Side-chain replacements in a nanobody against a Marchantiales C2 domain-containing protein

The target is a C2 domain-containing protein from Marchantiales, or possibly one domain of it: MVAETFDHLREMKPKMRAGELIIRLKRARHIKGHEFMCFGKANVFALLTIGGEKRKSKVITNGGTNPVFEEQLSFKIAEHVQFSLYSVMYLHLYDHDLRKDKLRGTVKIEVADLLQANQNDVPIQMFQVMHKDKPRGTVELGLTFIPSNRKAGALIKSP

The starting nanobody binder, numbered sequentially along its chain: QVQLQESGGGLVQPGGSLRLSCAASGSISSIDGMGWYRQPPGKQREWVATILSDGTTGYADSVKGRFAISRDNAKNTVYLQMNDLKPEDTAVYYCNANRRGRFSWGQGTQVTVSS

Predicted complex (target, then binder):
């Protein structure tokens, strides 16, 4: 079947549902860096981004290569957000340093289907952390999207 | 679209072993990982184990050391070897396939650990 070139199997870009995206961040494992060779255990935090918005986890003192967060973070998602900007969430793991935070790796998670579906939930699972195109450990996290019970039109019509 | 079929569930005594299988078919290219979840009676579905496309494995703390996940690439099949089974391992076990947060689920297979 070659529907994609002549037929719209491309859904019209469905609008994002308004609601709350919740991230349950459990732990990271085997996040390698230089800290064990020279500096002891790193203090580690996660920075989550979607659509230009940022959320920072607590700093895990002496988290080293296996920090345990056990933390919930969230984003408010408005219906008007640009679909292409909100289709991917990034999680960046950093060593917290007095001079400058040092990136240890990144997880890229496609969330468009989650934000467009009524009941999608991503139970806690393991995701690959990448740094400079190489696997650099894993993160265990889950995602839940809770749609607004309000109609998306009510949020739009306030001007 | 990925289709997943689990097998290998059953009734076993505490301390026993079972091996679950999950065969994947359909649009199986670009799967980042496959894994197992379980839903104990009256509880929410919980993660058990994952094997990523590069072979990296991960386990929930409650099963680490007792369960082993593996993959047969030629058959597009993932296995869960469950050893030293305990009554708390009783659950419906679901296979899943993950493509960057897009999940496909099997129908589930029952595992019951009871004397």
């Amino acid at each position: 079947m070659v529907a994609e070139t002549f037929d719209h199997l491309r859904e019209m870009k469905p609008k994002m549902r308004a609601g709350e995206l919740i991230i349950r961040l459990k732990r990271a494992r085997h996040i390698k860096g230089h800290e064990f060779m020279c500096f002891g255990k790193a203090n580690v935090f996660a920075l989550l981004t979607i659509g230009g918005e940022k959320r920072k986890s607590k700093v895990i003192t002496n988290g080293g290569t296996n920090p345990v967060f056990e933390e919930q973070l969230s984003f408010k998602i408005a219906e008007h957000v640009q679909f292409s900007l909100y289709s991917v969430m990034y999680l960046h793991l950093y060593d917290h340093d007095l001079r400058k935070d040092k990136l240890r790796g990144t997880v890229k998670i496609e969330v468009a289907d989650l934000l467009q579906a009524n009941q999608n939930d991503v139970p806690i699972q393991m995701f690959q952390v990448m740094h400079k195109d190489k696997p650099r450990g894993t993160v265990e996290l889950g995602l839940t999207f809770i749609p607004s019970n309000r109609k998306a039109g009510a949020l739009i019509k306030s001007p | 679209q990925v289709q997943l079929q689990e097998s290998g569930g059953g009734l076993v005594q505490p301390g026993g072993s079972l091996r679950l299988s999950c065969a994947a078919s359909g649009s199986i290219s670009s799967i980042d990982g496959m894994g197992w979840y379980r839903q104990p009676p009256g509880k929410q579905r919980e993660w058990v184990a994952t094997i990523l496309s590069d072979g990296t494995t991960g386990y929930a703390d409650s099963v680490k050391g007792r369960f082993a996940i593996s993959r047969d690439n030629a058959k597009n099949t993932v296995y869960l070897q469950m050893n030293d089974l305990k009554p708390e391992d009783t659950a419906v076990y679901y296979c899943n396939a993950n493509r960057r947060g897009r999940f496909s689920w099997g129908q589930g297979t029952q595992v019951t650990v009871s004397s």

All structures and binding effects described here are computed, and none is measured.

1. Would changing the binder's aspartate 54 to lysine and glycine 101 to leucine likely compromise its hold on the target? Unlikely; the hold is predicted to tighten, and this variant becomes the current lead. In CDR3, Gly101 only grazes the target, whereas Leu101 settles against a hydrophobic cluster of target Ile109, Val111, Val122 and Phe127, and makes a backbone hydrogen bond to Gln119. In CDR2, Lys54 lies against target Met130 and Pro135, where the shorter Asp54 offers little contact. Binder Thr56 gains a hydrogen bond to target Gln128, while binder Tyr37 loses one to the backbone of target Ile124. Burying more nonpolar surface probably helps, though neither replacement can be credited alone.

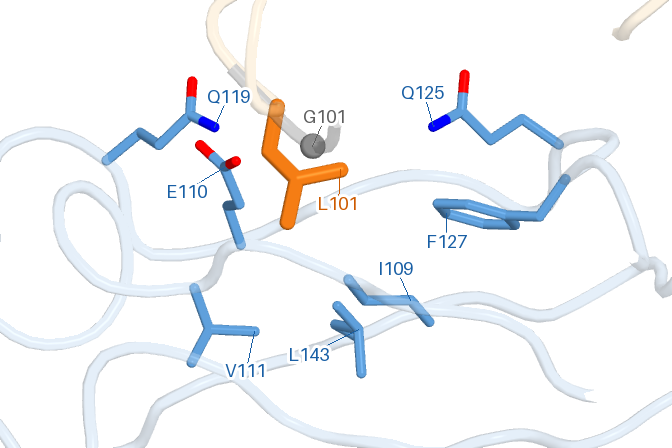
Glycine 101 to leucine near target Ile109, Val111 and Phe127, with the old side chain gray, the new one orange and target residues blue. Dashes in these pictures mark polar contacts in a single prediction; the text counts only contacts that most of the models share.

2. Can I order threonine 56 to valine with leucine 101 to glycine without worrying about losing binding? No, predicted binding drops below that of the current lead. Valine resembles threonine in shape but lacks the hydroxyl, and the hydrogen bond to target Gln128 disappears. Gly101 keeps the backbone bond to target Gln119 but has no side chain to cover the hydrophobic cluster. Either loss could explain the decline.

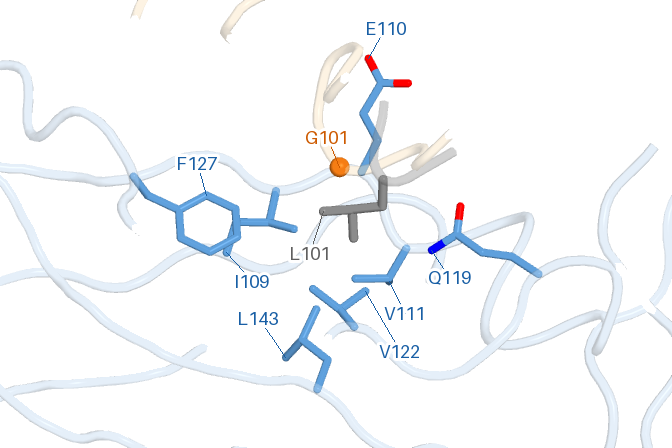
Leucine 101 to glycine near target Ile109, Val111, Val122 and Phe127.

3. True or false: relative to the current lead, leucine 52 to glutamate with leucine 101 to glycine would favor binding. False; the pair is predicted to disfavor it strongly. In the lead, Leu52 of CDR2 rests on target Met126 and Gln128, and Leu101 covers the cluster. The variant cannot be placed reliably on the target, so its contacts are unknown. Removing two nonpolar anchors while putting a charge beside a methionine is a plausible cause.

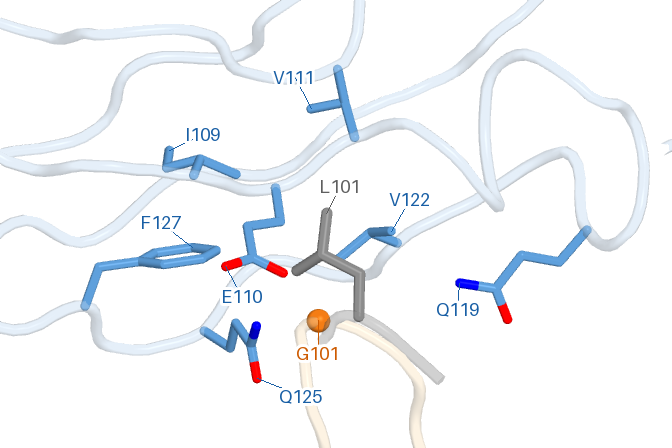
Leucine 101 to glycine, overlaid on the lead's pose near target Ile109, Val111 and Phe127.

4. Would tyrosine 59 to phenylalanine loosen the binder's grip? Unlikely; the modelled grip stays about the same, and the lead is kept. Tyr59 in CDR2 only brushes target Arg29, and Phe59 makes no lasting contact, so the hydroxyl appears to contribute little.

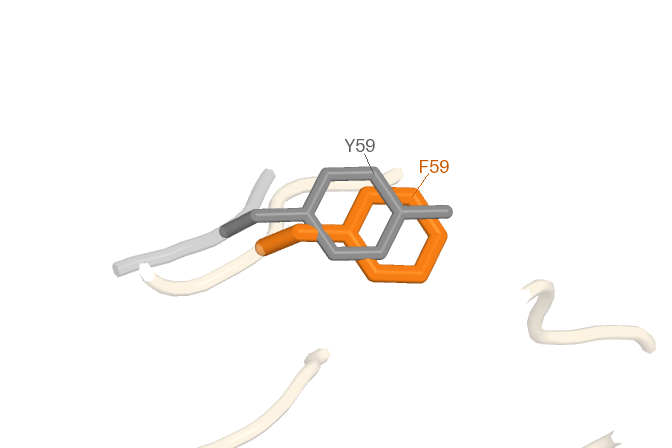
Tyrosine 59 to phenylalanine, with no target residue near enough to draw.

5. Can I combine leucine 52 to tyrosine with phenylalanine 103 to valine without losing binding? No, binding is expected to fall sharply. The lead's Leu52 sits on the target strand carrying Met126 and Gln128, while its Phe103, in CDR3, meets target Val122, Pro123 and Gln125. No dependable model of the new complex emerges. Tyrosine may crowd the strand, or valine may be too short to reach its partners.

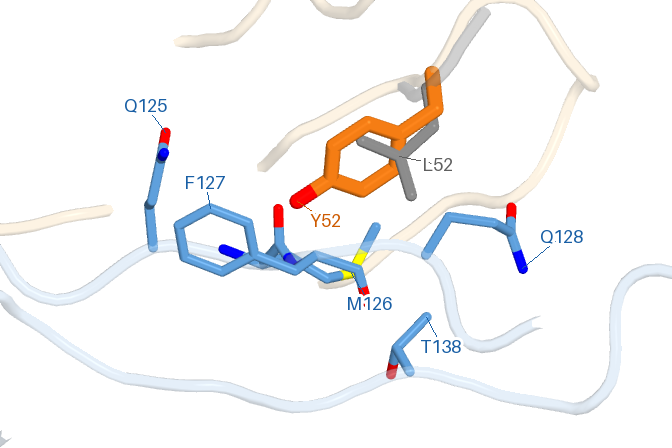
Leucine 52 to tyrosine, overlaid on the lead's pose near target Met126, Phe127 and Gln128.

6. True or false: phenylalanine 103 to leucine would favor binding. True; the predicted gain is large, and this variant becomes the current lead. Leu103 stays against target Pro123 and Gln125 but gives up Val122, while binder Leu101 now also reaches target Leu143. As the only replacement, it earns the credit. A smaller, more flexible hydrophobic side chain may let CDR3 seat Leu101 more deeply, although such modest contact changes do not fully explain so large a gain.

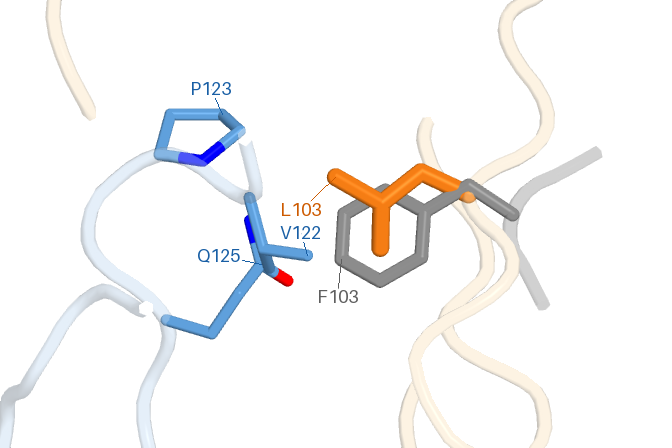
Phenylalanine 103 to leucine beside target Val122, Pro123 and Gln125.

7. Would asparagine 98 to aspartate likely compromise the binder's hold? Yes, the computed hold weakens greatly. Asn98 in CDR3 makes only glancing contact with target Gln125 and Phe127, and the Asp98 variant has no trustworthy placement. The two side chains are nearly the same size, which points to chemistry: aspartate removes a hydrogen-bond donor and adds a charge that may be costly to bury.

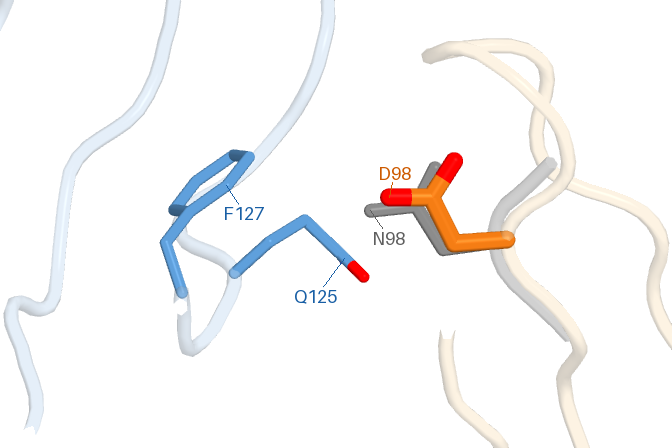
Asparagine 98 to aspartate, overlaid on the lead's pose near target Gln125 and Phe127.

8. Can I order threonine 56 to leucine with arginine 100 to tyrosine and expect to keep binding? No, the prediction is weaker binding. Leu56 trades the hydrogen bond to target Gln128 for packing against Thr138, while Tyr100 in CDR3 leans on target Glu110 as arginine does, but without the complementary charge. Binder Lys54 leaves target Met130 and Pro135, and binder Leu103 leaves target Gln125. The framework's Tyr37, Trp47 and Asp61 gain contacts with target Pro123, Glu140 and Arg27, respectively, apparently too little to compensate.

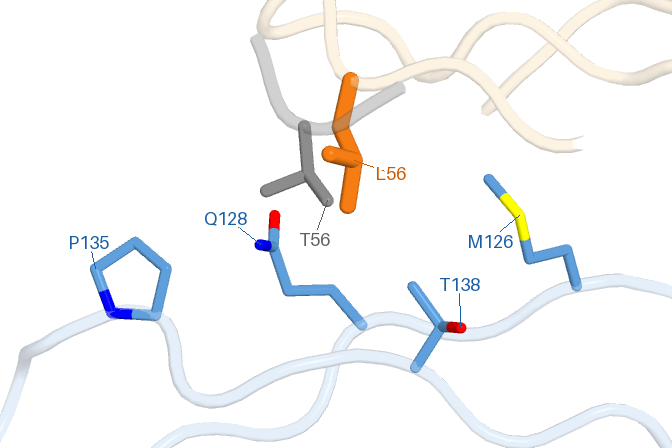
Threonine 56 to leucine among target Met126, Gln128, Pro135 and Thr138.

9. True or false: isoleucine 31 to phenylalanine with threonine 50 to alanine would favor binding. True; modelled binding improves, and both replacements join the current lead. Position 31 in CDR1 has no stable target contact before or after. In CDR2, Ala50 touches target Met126 just as threonine does. The same framework contacts appear as in the previous variant, and binder Leu103 again leaves target Gln125, but here Lys54 and Thr56 keep their partners. The smaller alanine may let the framework approach more closely, though a contribution from Phe31 cannot be excluded.

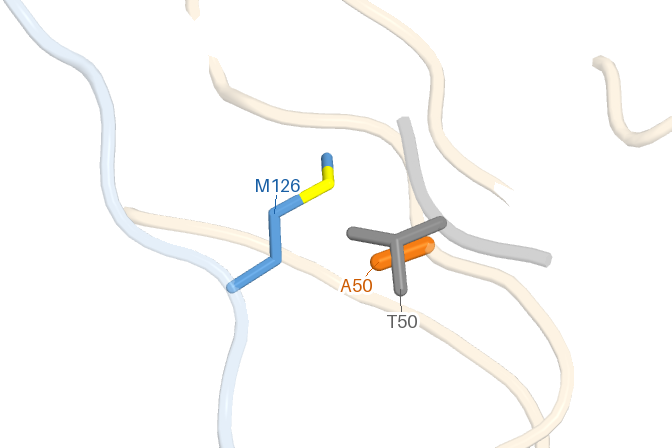
Threonine 50 to alanine beside target Met126.

10. Would tyrosine 59 to glutamine weaken the hold on the target? Unlikely; the predicted hold is essentially unchanged, and Tyr59 stays. Both side chains merely skim target Arg29, suggesting that the interface does not depend on an aromatic ring here.

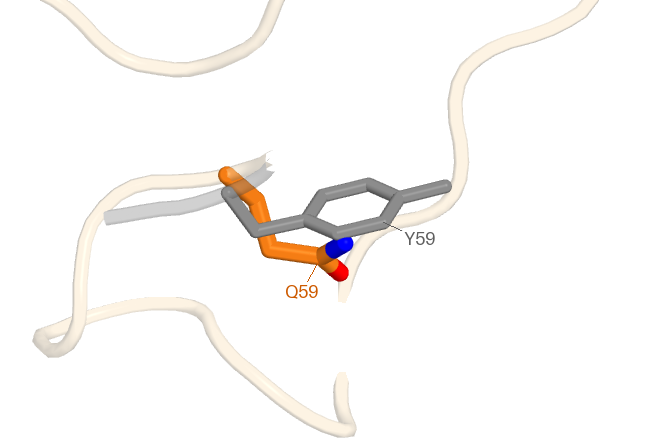
Tyrosine 59 to glutamine, with no target residue close enough to show.

11. Can I order tyrosine 59 to phenylalanine, this time in the updated lead, without losing binding? Yes, binding is expected to hold steady, and the lead remains as it is. Phenylalanine, like tyrosine, has only marginal contact with target Arg29. Binder Leu101 regains its backbone hydrogen bond to target Gln119, with no evident benefit.

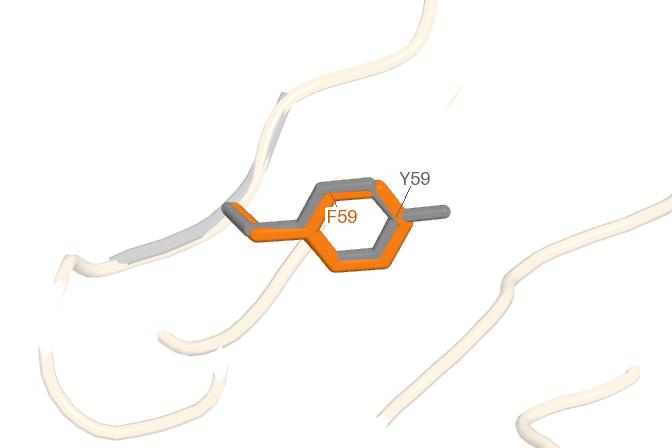
Tyrosine 59 to phenylalanine, with no target residue in drawing range.

12. True or false: asparagine 98 to glycine would favor binding. False; computed binding is far poorer. Asn98 lies against target Gln125 in the current lead, and the variant finds no convincing position on the target. Glycine removes that side chain and may make CDR3 floppier. Together with the aspartate result, this suggests that the neutral amide matters, whether for contact or for loop shape.

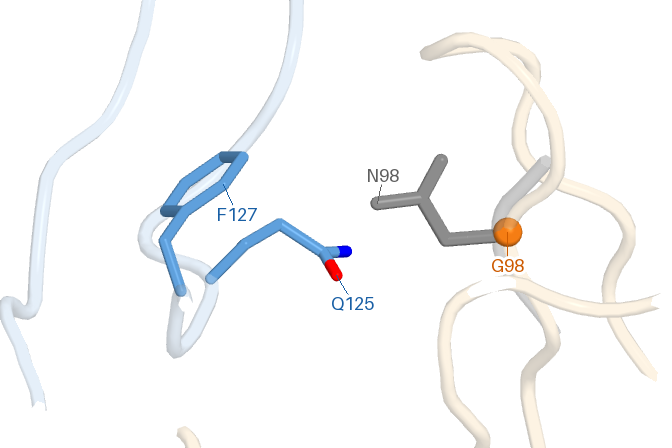
Asparagine 98 to glycine, overlaid on the lead's pose near target Gln125 and Phe127.

13. Would threonine 56 to histidine with threonine 57 to phenylalanine compromise the hold? Yes, the predicted loss is large. His56 presses against target Gln128 and Pro135 but lacks threonine's hydrogen bond, while its CDR2 neighbor at 57 scarcely reaches target Met126 in either form. Every variant replacing Thr56 loses the Gln128 bond and fares worse. That suggests the bond is valuable, although each also carries a second replacement.

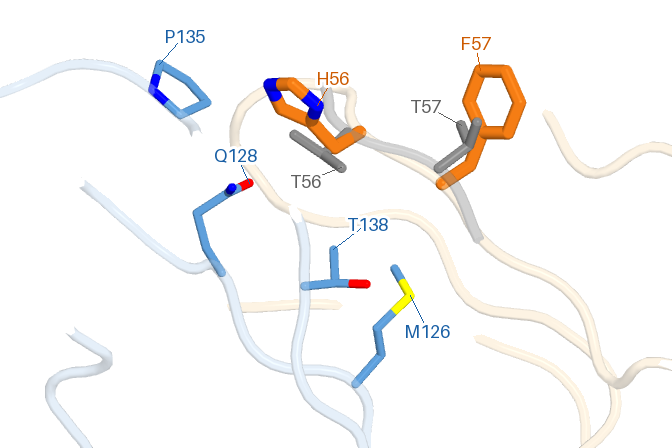
Threonine 56 to histidine and threonine 57 to phenylalanine near target Met126, Gln128 and Pro135.

14. Can I order asparagine 96 to glycine with leucine 103 to valine without risking binding? No, modelled binding drops steeply. In the lead's CDR3, Asn96 lightly touches target Gln125, and Leu103 now rests on target Val122 and Pro123. The variant's placement is too uncertain to assign contacts. Valine may again fall short, or glycine may unsettle the base of the loop.

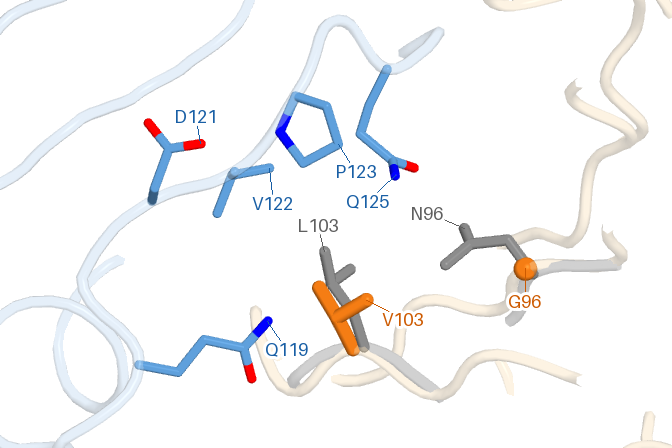
Leucine 103 to valine and asparagine 96 to glycine, overlaid on the lead's pose near target Val122, Pro123 and Gln125.

15. True or false: leucine 52 to phenylalanine with arginine 100 to alanine would favor binding. False; the pair is predicted to weaken it greatly. The lead's Leu52 fits against target Met126, Phe127 and Gln128, and its Arg100 lies along target Glu110. Without a reliable structure for the variant, the cause is uncertain: the ring may be too bulky for the strand, and alanine gives up both reach and positive charge.

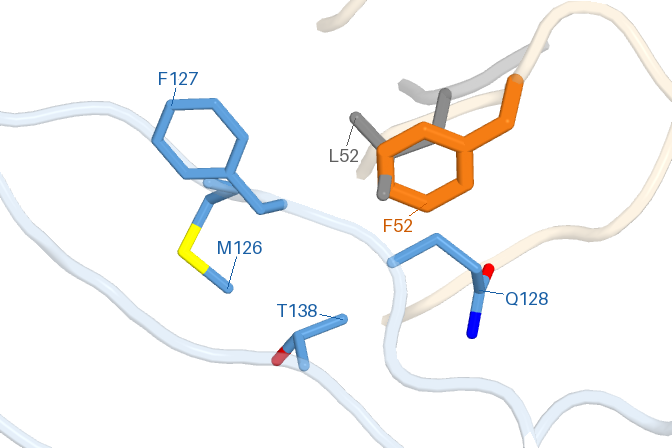
Leucine 52 to phenylalanine, overlaid on the lead's pose near target Met126, Phe127 and Gln128.

The best design overall is variant 9, which carries Phe31, Ala50, Lys54, Leu101 and Leu103 and is predicted to bind far better than the start, with a confidently modelled interface: QVQLQESGGGLVQPGGSLRLSCAASGSISSFDGMGWYRQPPGKQREWVAAILSKGTTGYADSVKGRFAISRDNAKNTVYLQMNDLKPEDTAVYYCNANRRLRLSWGQGTQVTVSS

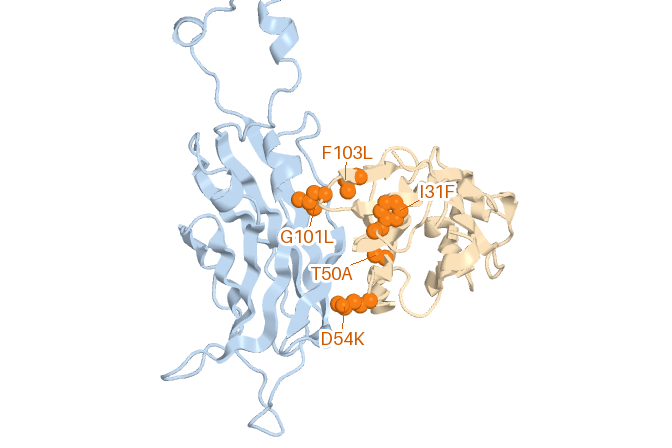
The final complex, with the target pale blue, the binder pale orange and side chains that differ from the start as orange spheres.

Against this target, the predictions favor leucines in CDR3: Leu101 on the cluster of target Ile109, Val111, Leu114, Val122, Phe127 and Leu143, and Leu103, in preference to phenylalanine, on target Val122 and Pro123. Around them, they favor neutral Asn98 against target Gln125, and the best design keeps Arg100 beside target Glu110 and Arg102 in a salt bridge with target Asp113.

In CDR2, the favored combination is a small residue at 50 and leucine at 52 over target Met126, threonine at 56 bonding to target Gln128, and lysine at 54 reaching target Met130 and Pro135. The framework, never varied here, adds Tyr37 and Trp105 on target Pro123, Trp47 on target Met126 and Glu140, and salt bridges from Asp61 to target Arg27 and Arg29. Binder position 59 tolerates both replacements tried.

The predictions argue most directly against aspartate or glycine at binder position 98. On the evidence of paired replacements only, they also discourage glycine at 101, valine at 103, acidic or aromatic residues at 52, and giving up Thr56 or Arg100.